Target, the enamine deaminase RidA from Alphaproteobacteria: MKRTEETILKIHNPHTIAPPVAFYSQGIEVPAGARTLHIAGVLGVMPEGTMPIGFEAQHLQIWLNVIEILKSADMDVSDLVRLNVFSLDPSDVFMVSEGRQRFLNGHKPVSTYLAIKGLARPEFLVEMDAVAVKVD

Starting binder, a nanobody (VHH): DVQLVESGGGVVQPGGSLRLSCVASGYTSNIQFAGWYRQAPGKEREKVAHIMFFGDTSYADSAKGRFTISRDESKNTVYLQMNSLRPEDTAAYYCRAFLADTERLYWGQGTLVTVSS

Predicted complex (target, then binder):
Amino acid sequence: MKRTEETILKIHNPHTIAPPVAFYSQGIEVPAGARTLHIAGVLGVMPEGTMPIGFEAQHLQIWLNVIEILKSADMDVSDLVRLNVFSLDPSDVFMVSEGRQRFLNGHKPVSTYLAIKGLARPEFLVEMDAVAVKVD
Amino acid sequence: DVQLVESGGGVVQPGGSLRLSCVASGYTSNIQFAGWYRQAPGKEREKVAHIMFFGDTSYADSAKGRFTISRDESKNTVYLQMNSLRPEDTAAYYCRAFLADTERLYWGQGTLVTVSS
């Protein structure tokens, strides 16, 4: 059965609190009956099992891996409702923002970004987890 | 349309100073965070300085102690004060900024700095 109209999730950015300071929605409401995909922490590991060198290469591969996980569930980036991004340097926000600009095509999930002390191994520079929902 | 426009580049002798400016045009939008990058001939573009949302700054090792990044929100402008300039600072300098109204990250077109006798 095909949908006759695309279902749009309700976004909540109340004017009673400070506005967002970057590209994200403050709240997204999901209706009952939506199917939910929880995406585990994704590293920039390439399909052949190697980790590329540098933040930019790892971050690009994370997005490619997330897109493949979405595809396996018959979803795409417009179904993302939440992103959590973990990196080692607050200045990574420049590349994090560039990645969202490149891959989300204006779609604004809720988001947490943290610069943390370290990831599981020293060569890991960035990790992202996510939640997607789709109303079929 | 939004543009970042750099100015203040030029030719200066070693030991001299320049102040670069980067202004956002097209929208009256707050700069949420910004940075300066540079690219010398035959080299990759590299970070020089960043200024973050709450005003925290960070600098490349080559810039520490000589360069200062700042912003004036009332003029929607980011500055790079460059002191004690050296010939190896010769490069095209680029502004990069995230703007609140568009929620996008932009590059400027660049301004040339030449440090030579």

The site on RidA comprised a helical stretch bearing Ser91, Val93, Phe94, Glu98 and Gln101, a loop bearing Val21, Ala22 and Phe23, and Lys108 in another loop. All three of the nanobody's binding loops (CDRs) touched it. Numbering is sequential along each chain and follows no antibody scheme.

No experiments stand behind the structures or binding outcomes; all are predictions. Each variant was made from the best design so far, termed the parent sequence.

## Variant 1: Phe98Tyr and Glu103Ser

In CDR3, Phe98 lay against target Ala22, Phe23 and Ser97, and Glu103 formed a salt bridge with target Lys108. The prediction for Phe98Tyr with Glu103Ser was essentially unchanged binding, and neither was kept. Tyr98 hydrogen-bonded to the target backbone at Ala22 and Phe23, and Ser103 to Lys108, perhaps offsetting the lost charge pair.

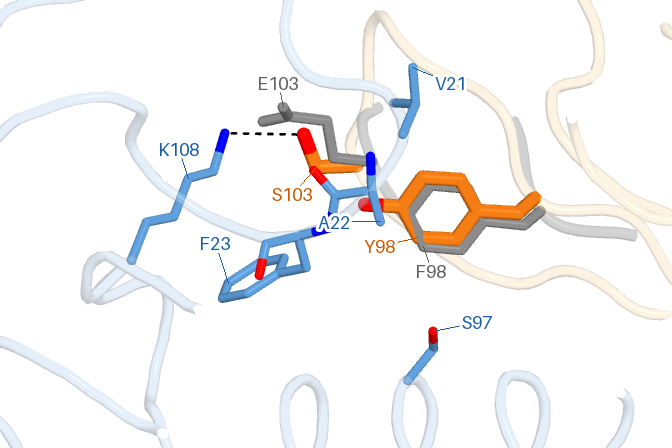
Phe98Tyr and Glu103Ser near target Ala22, Phe23 and Lys108, with old side chains gray, new ones orange and target residues blue. Each close-up shows one of several predicted models, with close polar atoms joined by dashes; the description keeps to bonds found in a majority of the models.

## Variant 2: His50Gln

His50 in CDR2 touched target Phe94 and hydrogen-bonded to target Ser91. His50Gln appeared inconsequential for predicted binding and was set aside. Glutamine reached both residues without the hydrogen bond, suggesting that the bond contributed little.

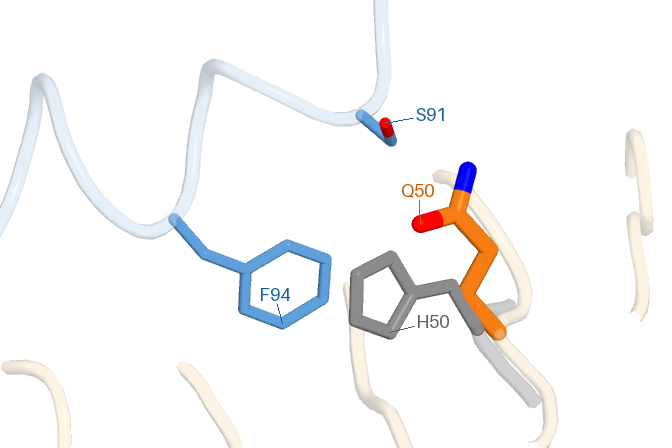
His50Gln beside target Ser91 and Phe94.

## Variant 3: Met52Leu and Phe53Tyr

In CDR2, Met52 contacted target Ser91, Val93 and Phe94, and Phe53 covered target Val21. Computationally, the binder carrying Met52Leu and Phe53Tyr bound more favorably than the parent sequence, which it replaced. Leu52 met target Pro90 instead, and Tyr53 stayed on Val21, although binder Gln32 drew away from it. The less flexible leucine may have fitted better, but neither mutation was tested alone.

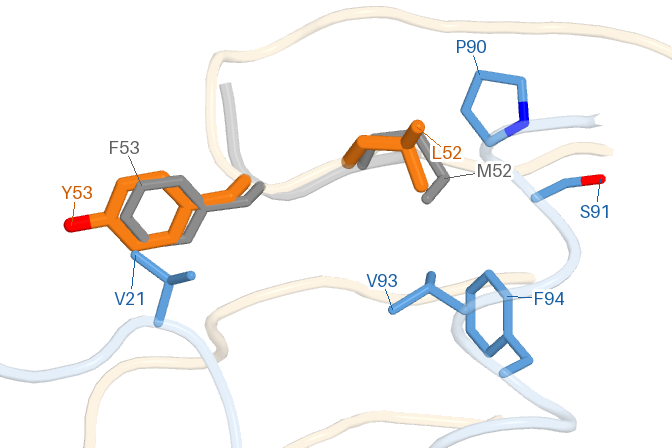
Met52Leu and Phe53Tyr with target Val21, Pro90 and Phe94.

## Variant 4: Arg96Val and Arg104Ser

In CDR3, Arg96 touched target Phe94 and paired with target Glu98, while Arg104 lay along target Gln101. For Arg96Val with Arg104Ser, predicted binding was flat, and the parent sequence stood. Val96 kept Phe94 without the salt bridge, and Ser104 scarcely reached Gln101. New contacts, including binder Leu52 with Phe94, may have balanced these losses.

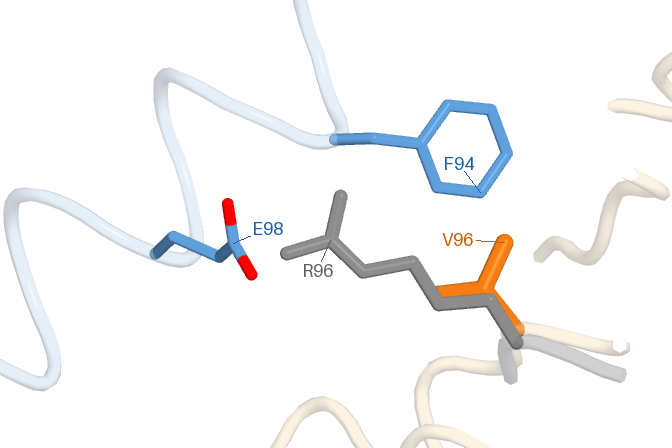
Arg96Val beside target Phe94 and Glu98.

## Variant 5: Phe33Glu

Phe33 in CDR1 rested on target Val93 and Phe94. Phe33Glu appeared severely detrimental to predicted binding and was discarded. The complex could not be modelled reliably, but burying a carboxylate against two hydrophobic side chains would probably be costly.

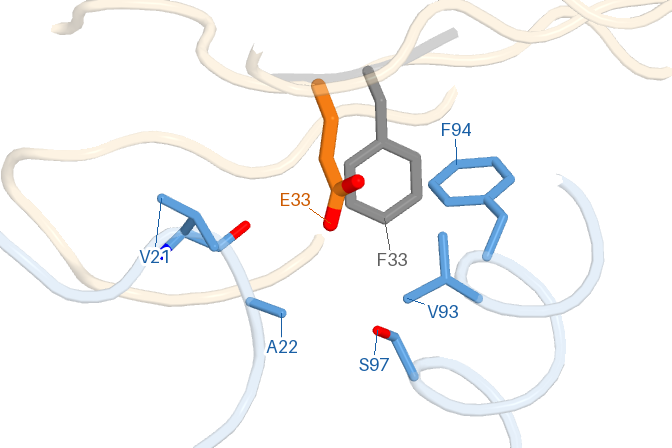
Phe33Glu near target Val21, Val93 and Phe94.

## Variant 6: Tyr53Ile and Arg104Lys

Binder Tyr53 and Arg104 contacted target Val21 and Gln101, respectively. With Tyr53Ile and Arg104Lys, computed binding fell below that of the parent sequence, which was retained. Both contacts persisted, though binder Arg96 left target Phe94. The smaller side chains may have covered their partners less fully, but their effects could not be separated.

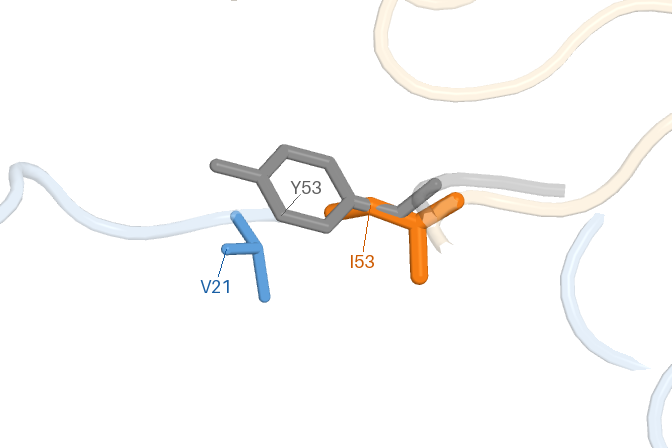
Tyr53Ile beside target Val21.

## Variant 7: Leu105Phe

Leu105 in CDR3 sat against target Phe94 and made a backbone hydrogen bond to target Gln101. The prediction for Leu105Phe was a steep fall in binding, so leucine stayed. No dependable binding geometry emerged; the rigid ring was possibly too bulky to fit against the helix.

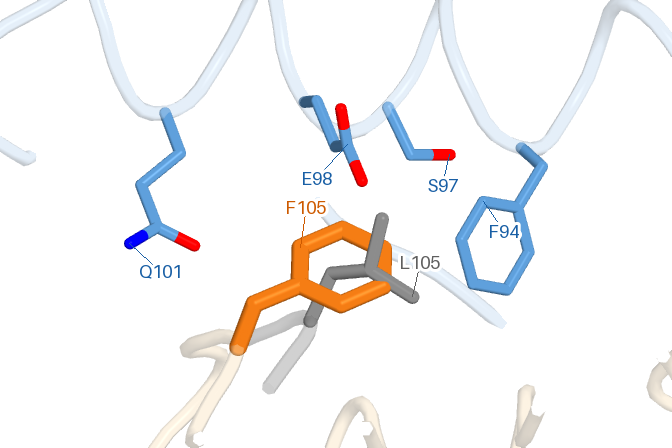
Leu105Phe near target Phe94, Glu98 and Gln101.

## Variant 8: Phe98Leu

Binder Phe98 lay against target Ala22 and Phe23. Phe98Leu appeared detrimental to modelled binding and was dropped. Leucine lost both contacts and only grazed target Ser97, suggesting that reaching the loop required a larger, aromatic side chain.

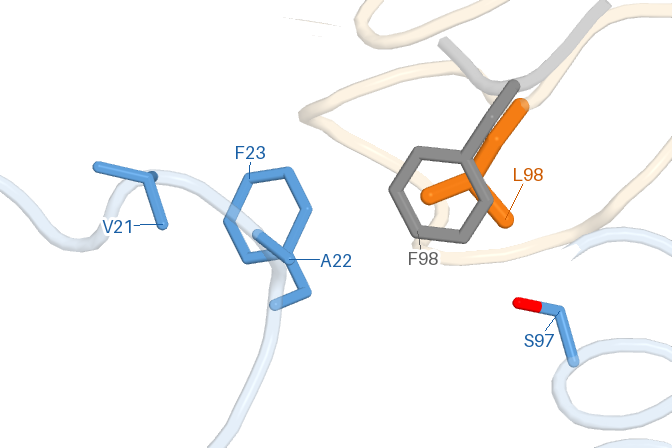
Phe98Leu with target Ala22, Phe23 and Ser97.

## Variant 9: Gln32Leu and Leu105Phe

Gln32 in CDR1 brushed target Pro20 and Val21, while binder Leu105 engaged target Phe94 and Gln101. Computationally, the binder carrying Gln32Leu and Leu105Phe bound far less favorably than the parent sequence and was rejected. It could not be placed with confidence. Leu105Phe had behaved likewise alone and was probably sufficient to cause the loss.

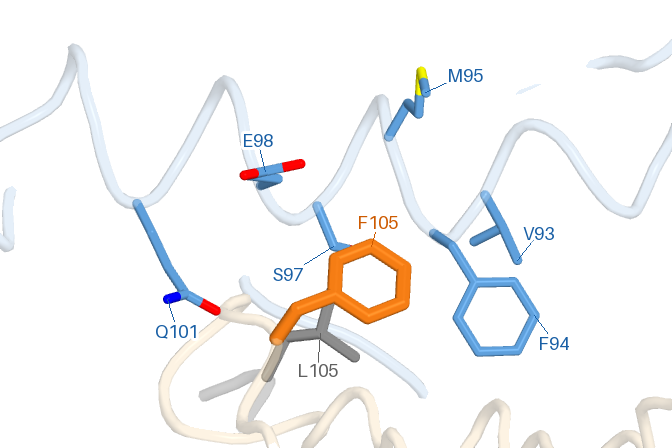
Leu105Phe near target Phe94 and Gln101, with the variant superposed on the earlier design's pose.

## Variant 10: Arg96Val

Binder Arg96 still touched target Phe94 and formed a salt bridge with target Glu98. For Arg96Val alone, predicted binding rose, and this variant became the parent sequence. Valine retained Phe94, while binder Leu52 gained contact with Phe94 and binder Leu105 with Glu98. A compact nonpolar residue apparently allowed packing worth more than the salt bridge. By inference, Arg104Ser had cancelled this benefit in variant 4.

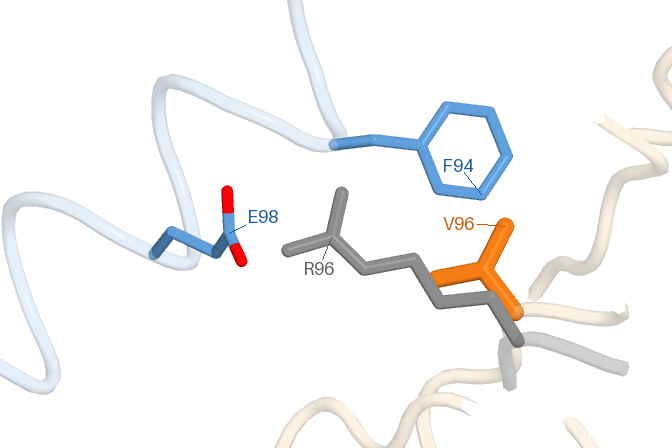
Arg96Val with target Phe94 and Glu98.

## Variant 11: Phe33Tyr and Val96Arg

Binder Phe33 and Val96 both contacted target Phe94, and Phe33 also met target Val93. Phe33Tyr with Val96Arg appeared highly detrimental to predicted binding, and neither was adopted. No reliable complex was obtained. Restoring arginine presumably undid the preceding gain, and a hydroxyl on the hydrophobic patch may have added a penalty.

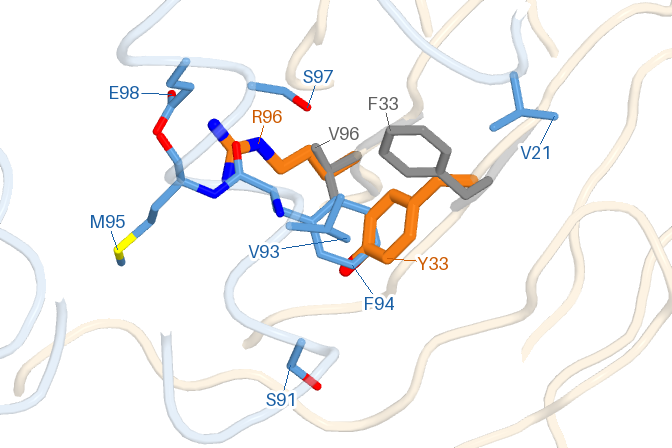
Phe33Tyr and Val96Arg near target Val93, Phe94 and Glu98, superposed on the earlier design's pose.

## Variant 12: Leu52Ile and Glu103Gly

Binder Leu52 touched target Phe94, and binder Glu103 paired with target Lys108. With Leu52Ile and Glu103Gly, computed binding was much weaker, so the parent sequence stood. Ile52 contacted target Pro90 and Phe94, but Gly103 lost the salt bridge, and new framework contacts did not compensate. Unlike serine in variant 1, glycine offered Lys108 no side-chain partner and may have loosened CDR3, although isoleucine could also have contributed.

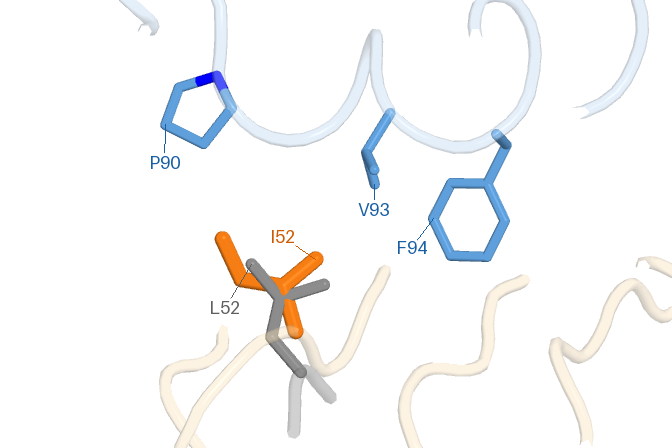
Leu52Ile beside target Pro90, Val93 and Phe94.

## Variant 13: Ser58Val and Ala100Lys

Neither Ser58 in CDR2 nor Ala100 in CDR3 consistently touched the target in the parent sequence. The prediction for Ser58Val with Ala100Lys was stronger binding, and both were carried forward. Val58 settled against target Ser91, while Lys100 skimmed target Pro19. Binder Leu52 left target Phe94, but binder Gln32, Tyr37 and Arg45 engaged target Val21, Met95 and Glu56, respectively, the last through a salt bridge. This broader footprint may explain the gain, which could not be assigned to either mutation.

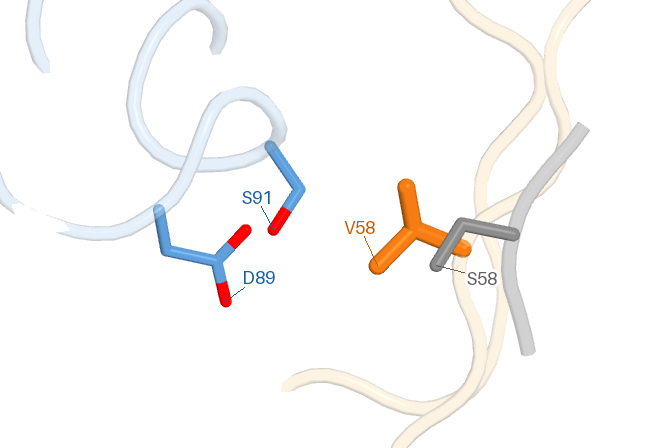
Ser58Val beside target Asp89 and Ser91.

## Variant 14: Leu52Gly and Tyr53Asp

In CDR2, Leu52 lay against target Pro90 and Ser91, and Tyr53 against target Val21. Leu52Gly with Tyr53Asp appeared very damaging to predicted binding and was discarded. Neither new residue held a lasting contact, and binder Val58 lost Ser91. New hydrogen bonds to Ser91 apparently could not replace the missing nonpolar surface.

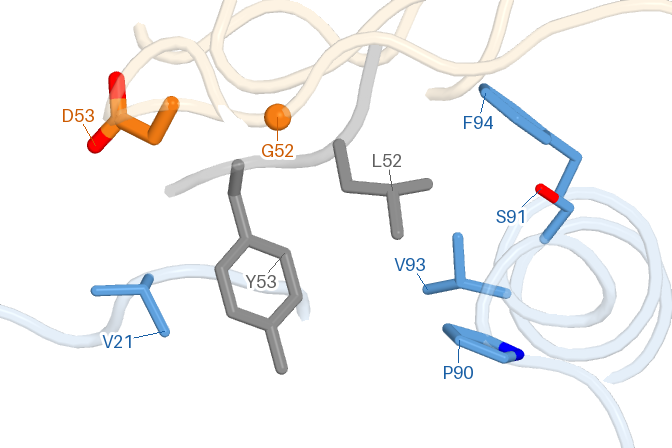
Leu52Gly and Tyr53Asp with target Val21, Pro90 and Ser91.

## Variant 15: Gln32Ile

Gln32 in CDR1 contacted target Val21. Computationally, the binder carrying Gln32Ile bound less favorably than the parent sequence, so glutamine remained. Isoleucine also touched Val21, and the contacts did not explain the decline.

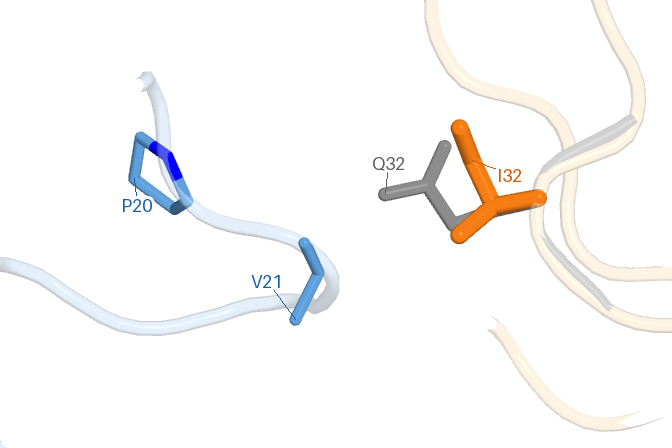
Gln32Ile beside target Pro20 and Val21.

## Variant 16: Ala34Gly and Arg104Gly

Ala34 in CDR1 made marginal contact with target Phe94, and binder Arg104 rested on target Gln101. For Ala34Gly with Arg104Gly, predicted binding dropped sharply, and neither was kept. Gly104 hardly reached Gln101, and binder Gln32, Tyr37 and Leu52 lost contact with target Val21, Phe94 and Ser91, respectively. Such scattered losses suggested that the glycines had loosened the binding surface.

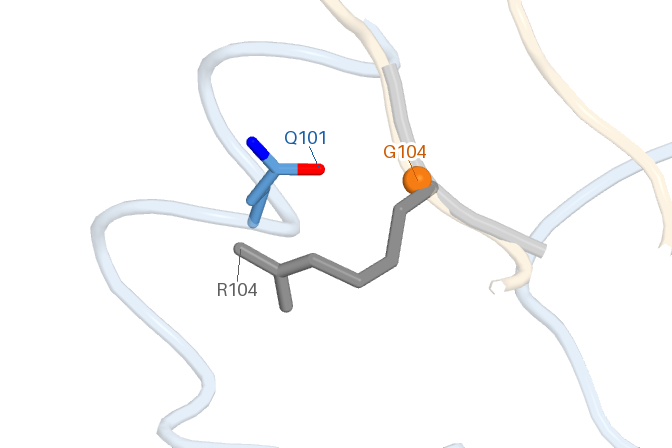
Arg104Gly beside target Gln101.

## Variant 17: Phe33Arg and Phe98Trp

Binder Phe33 covered target Val93 and Phe94, and binder Phe98 covered target Ala22 and Phe23. Phe33Arg with Phe98Trp appeared detrimental to modelled binding and was rejected. Arg33 kept Phe94 and hydrogen-bonded to the backbone of target Val21 but lost Val93; Trp98 held the loop and added target Ser97. A charge on the hydrophobic patch was a plausible cause, though tryptophan's effect was not isolated.

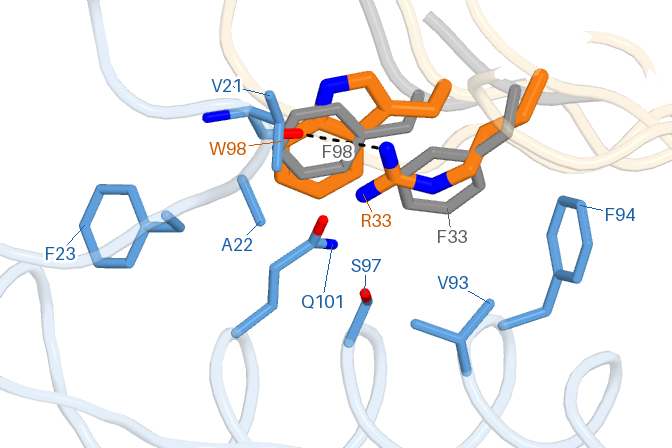
Phe33Arg and Phe98Trp with target Val21, Phe23, Val93 and Phe94.

## Variant 18: Gly35Arg

Gly35 in CDR1 only just reached target Phe94. With Gly35Arg, computed binding was far poorer than for the parent sequence, which was retained. Arginine contacted Phe94 and hydrogen-bonded to the backbone of target Ser91. However, binder Tyr37 lost target Phe94 and Met95, and binder Arg45 lost its salt bridge with target Glu56, suggesting that the added bulk pushed the framework away.

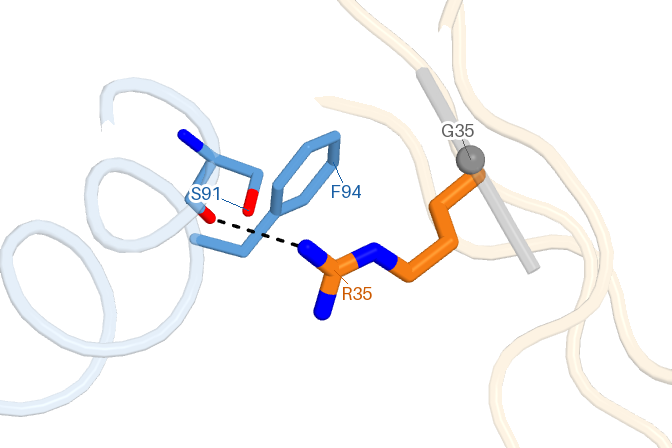
Gly35Arg beside target Ser91 and Phe94.

## Final design and site preferences

The best design was variant 13: DVQLVESGGGVVQPGGSLRLSCVASGYTSNIQFAGWYRQAPGKEREKVAHILYFGDTVYADSAKGRFTISRDESKNTVYLQMNSLRPEDTAAYYCVAFLKDTERLYWGQGTLVTVSS

It carried Met52Leu, Phe53Tyr, Ser58Val, Arg96Val and Ala100Lys, and was predicted to bind far better than the starting nanobody, through a confidently modelled interface.

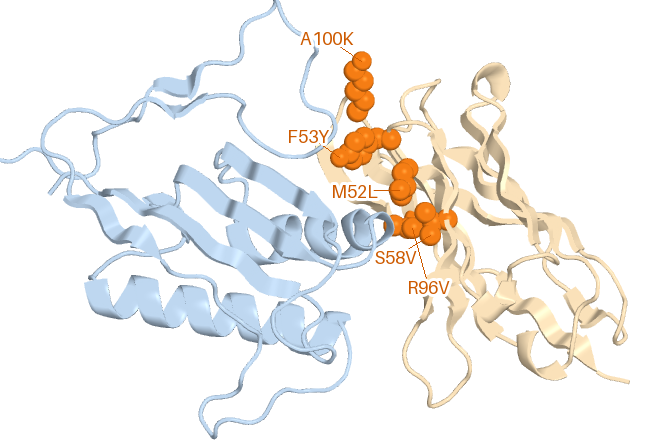
The final complex, with the target pale blue, the binder pale orange and side chains that differ from the start as orange spheres.

The predictions favored close nonpolar packing around target Phe94, with binder phenylalanine at 33, valine at 96 and leucine at 105, and glycine leaving room at 35. The target loop from Val21 to Phe23 was best served by aromatic binder residues at 53 and 98 and glutamine at 32. Binder Leu52 and Val58 supplied aliphatic surface near target Pro90 and Ser91, while framework Tyr37 and Trp107 covered target Met95.

Around this core, the favored design paired binder Arg45 with target Glu56 and Glu98, binder Lys47 with target Asp89 and Asp92, and binder Glu103 with target Lys108, and laid the long binder Arg104 along target Gln101. The predictions argued against charge at binder position 33, added bulk at 35 or 105, and loss of the ring at 98. They also disfavored glycine at 34, 52, 103 and 104, though only on the evidence of paired mutations.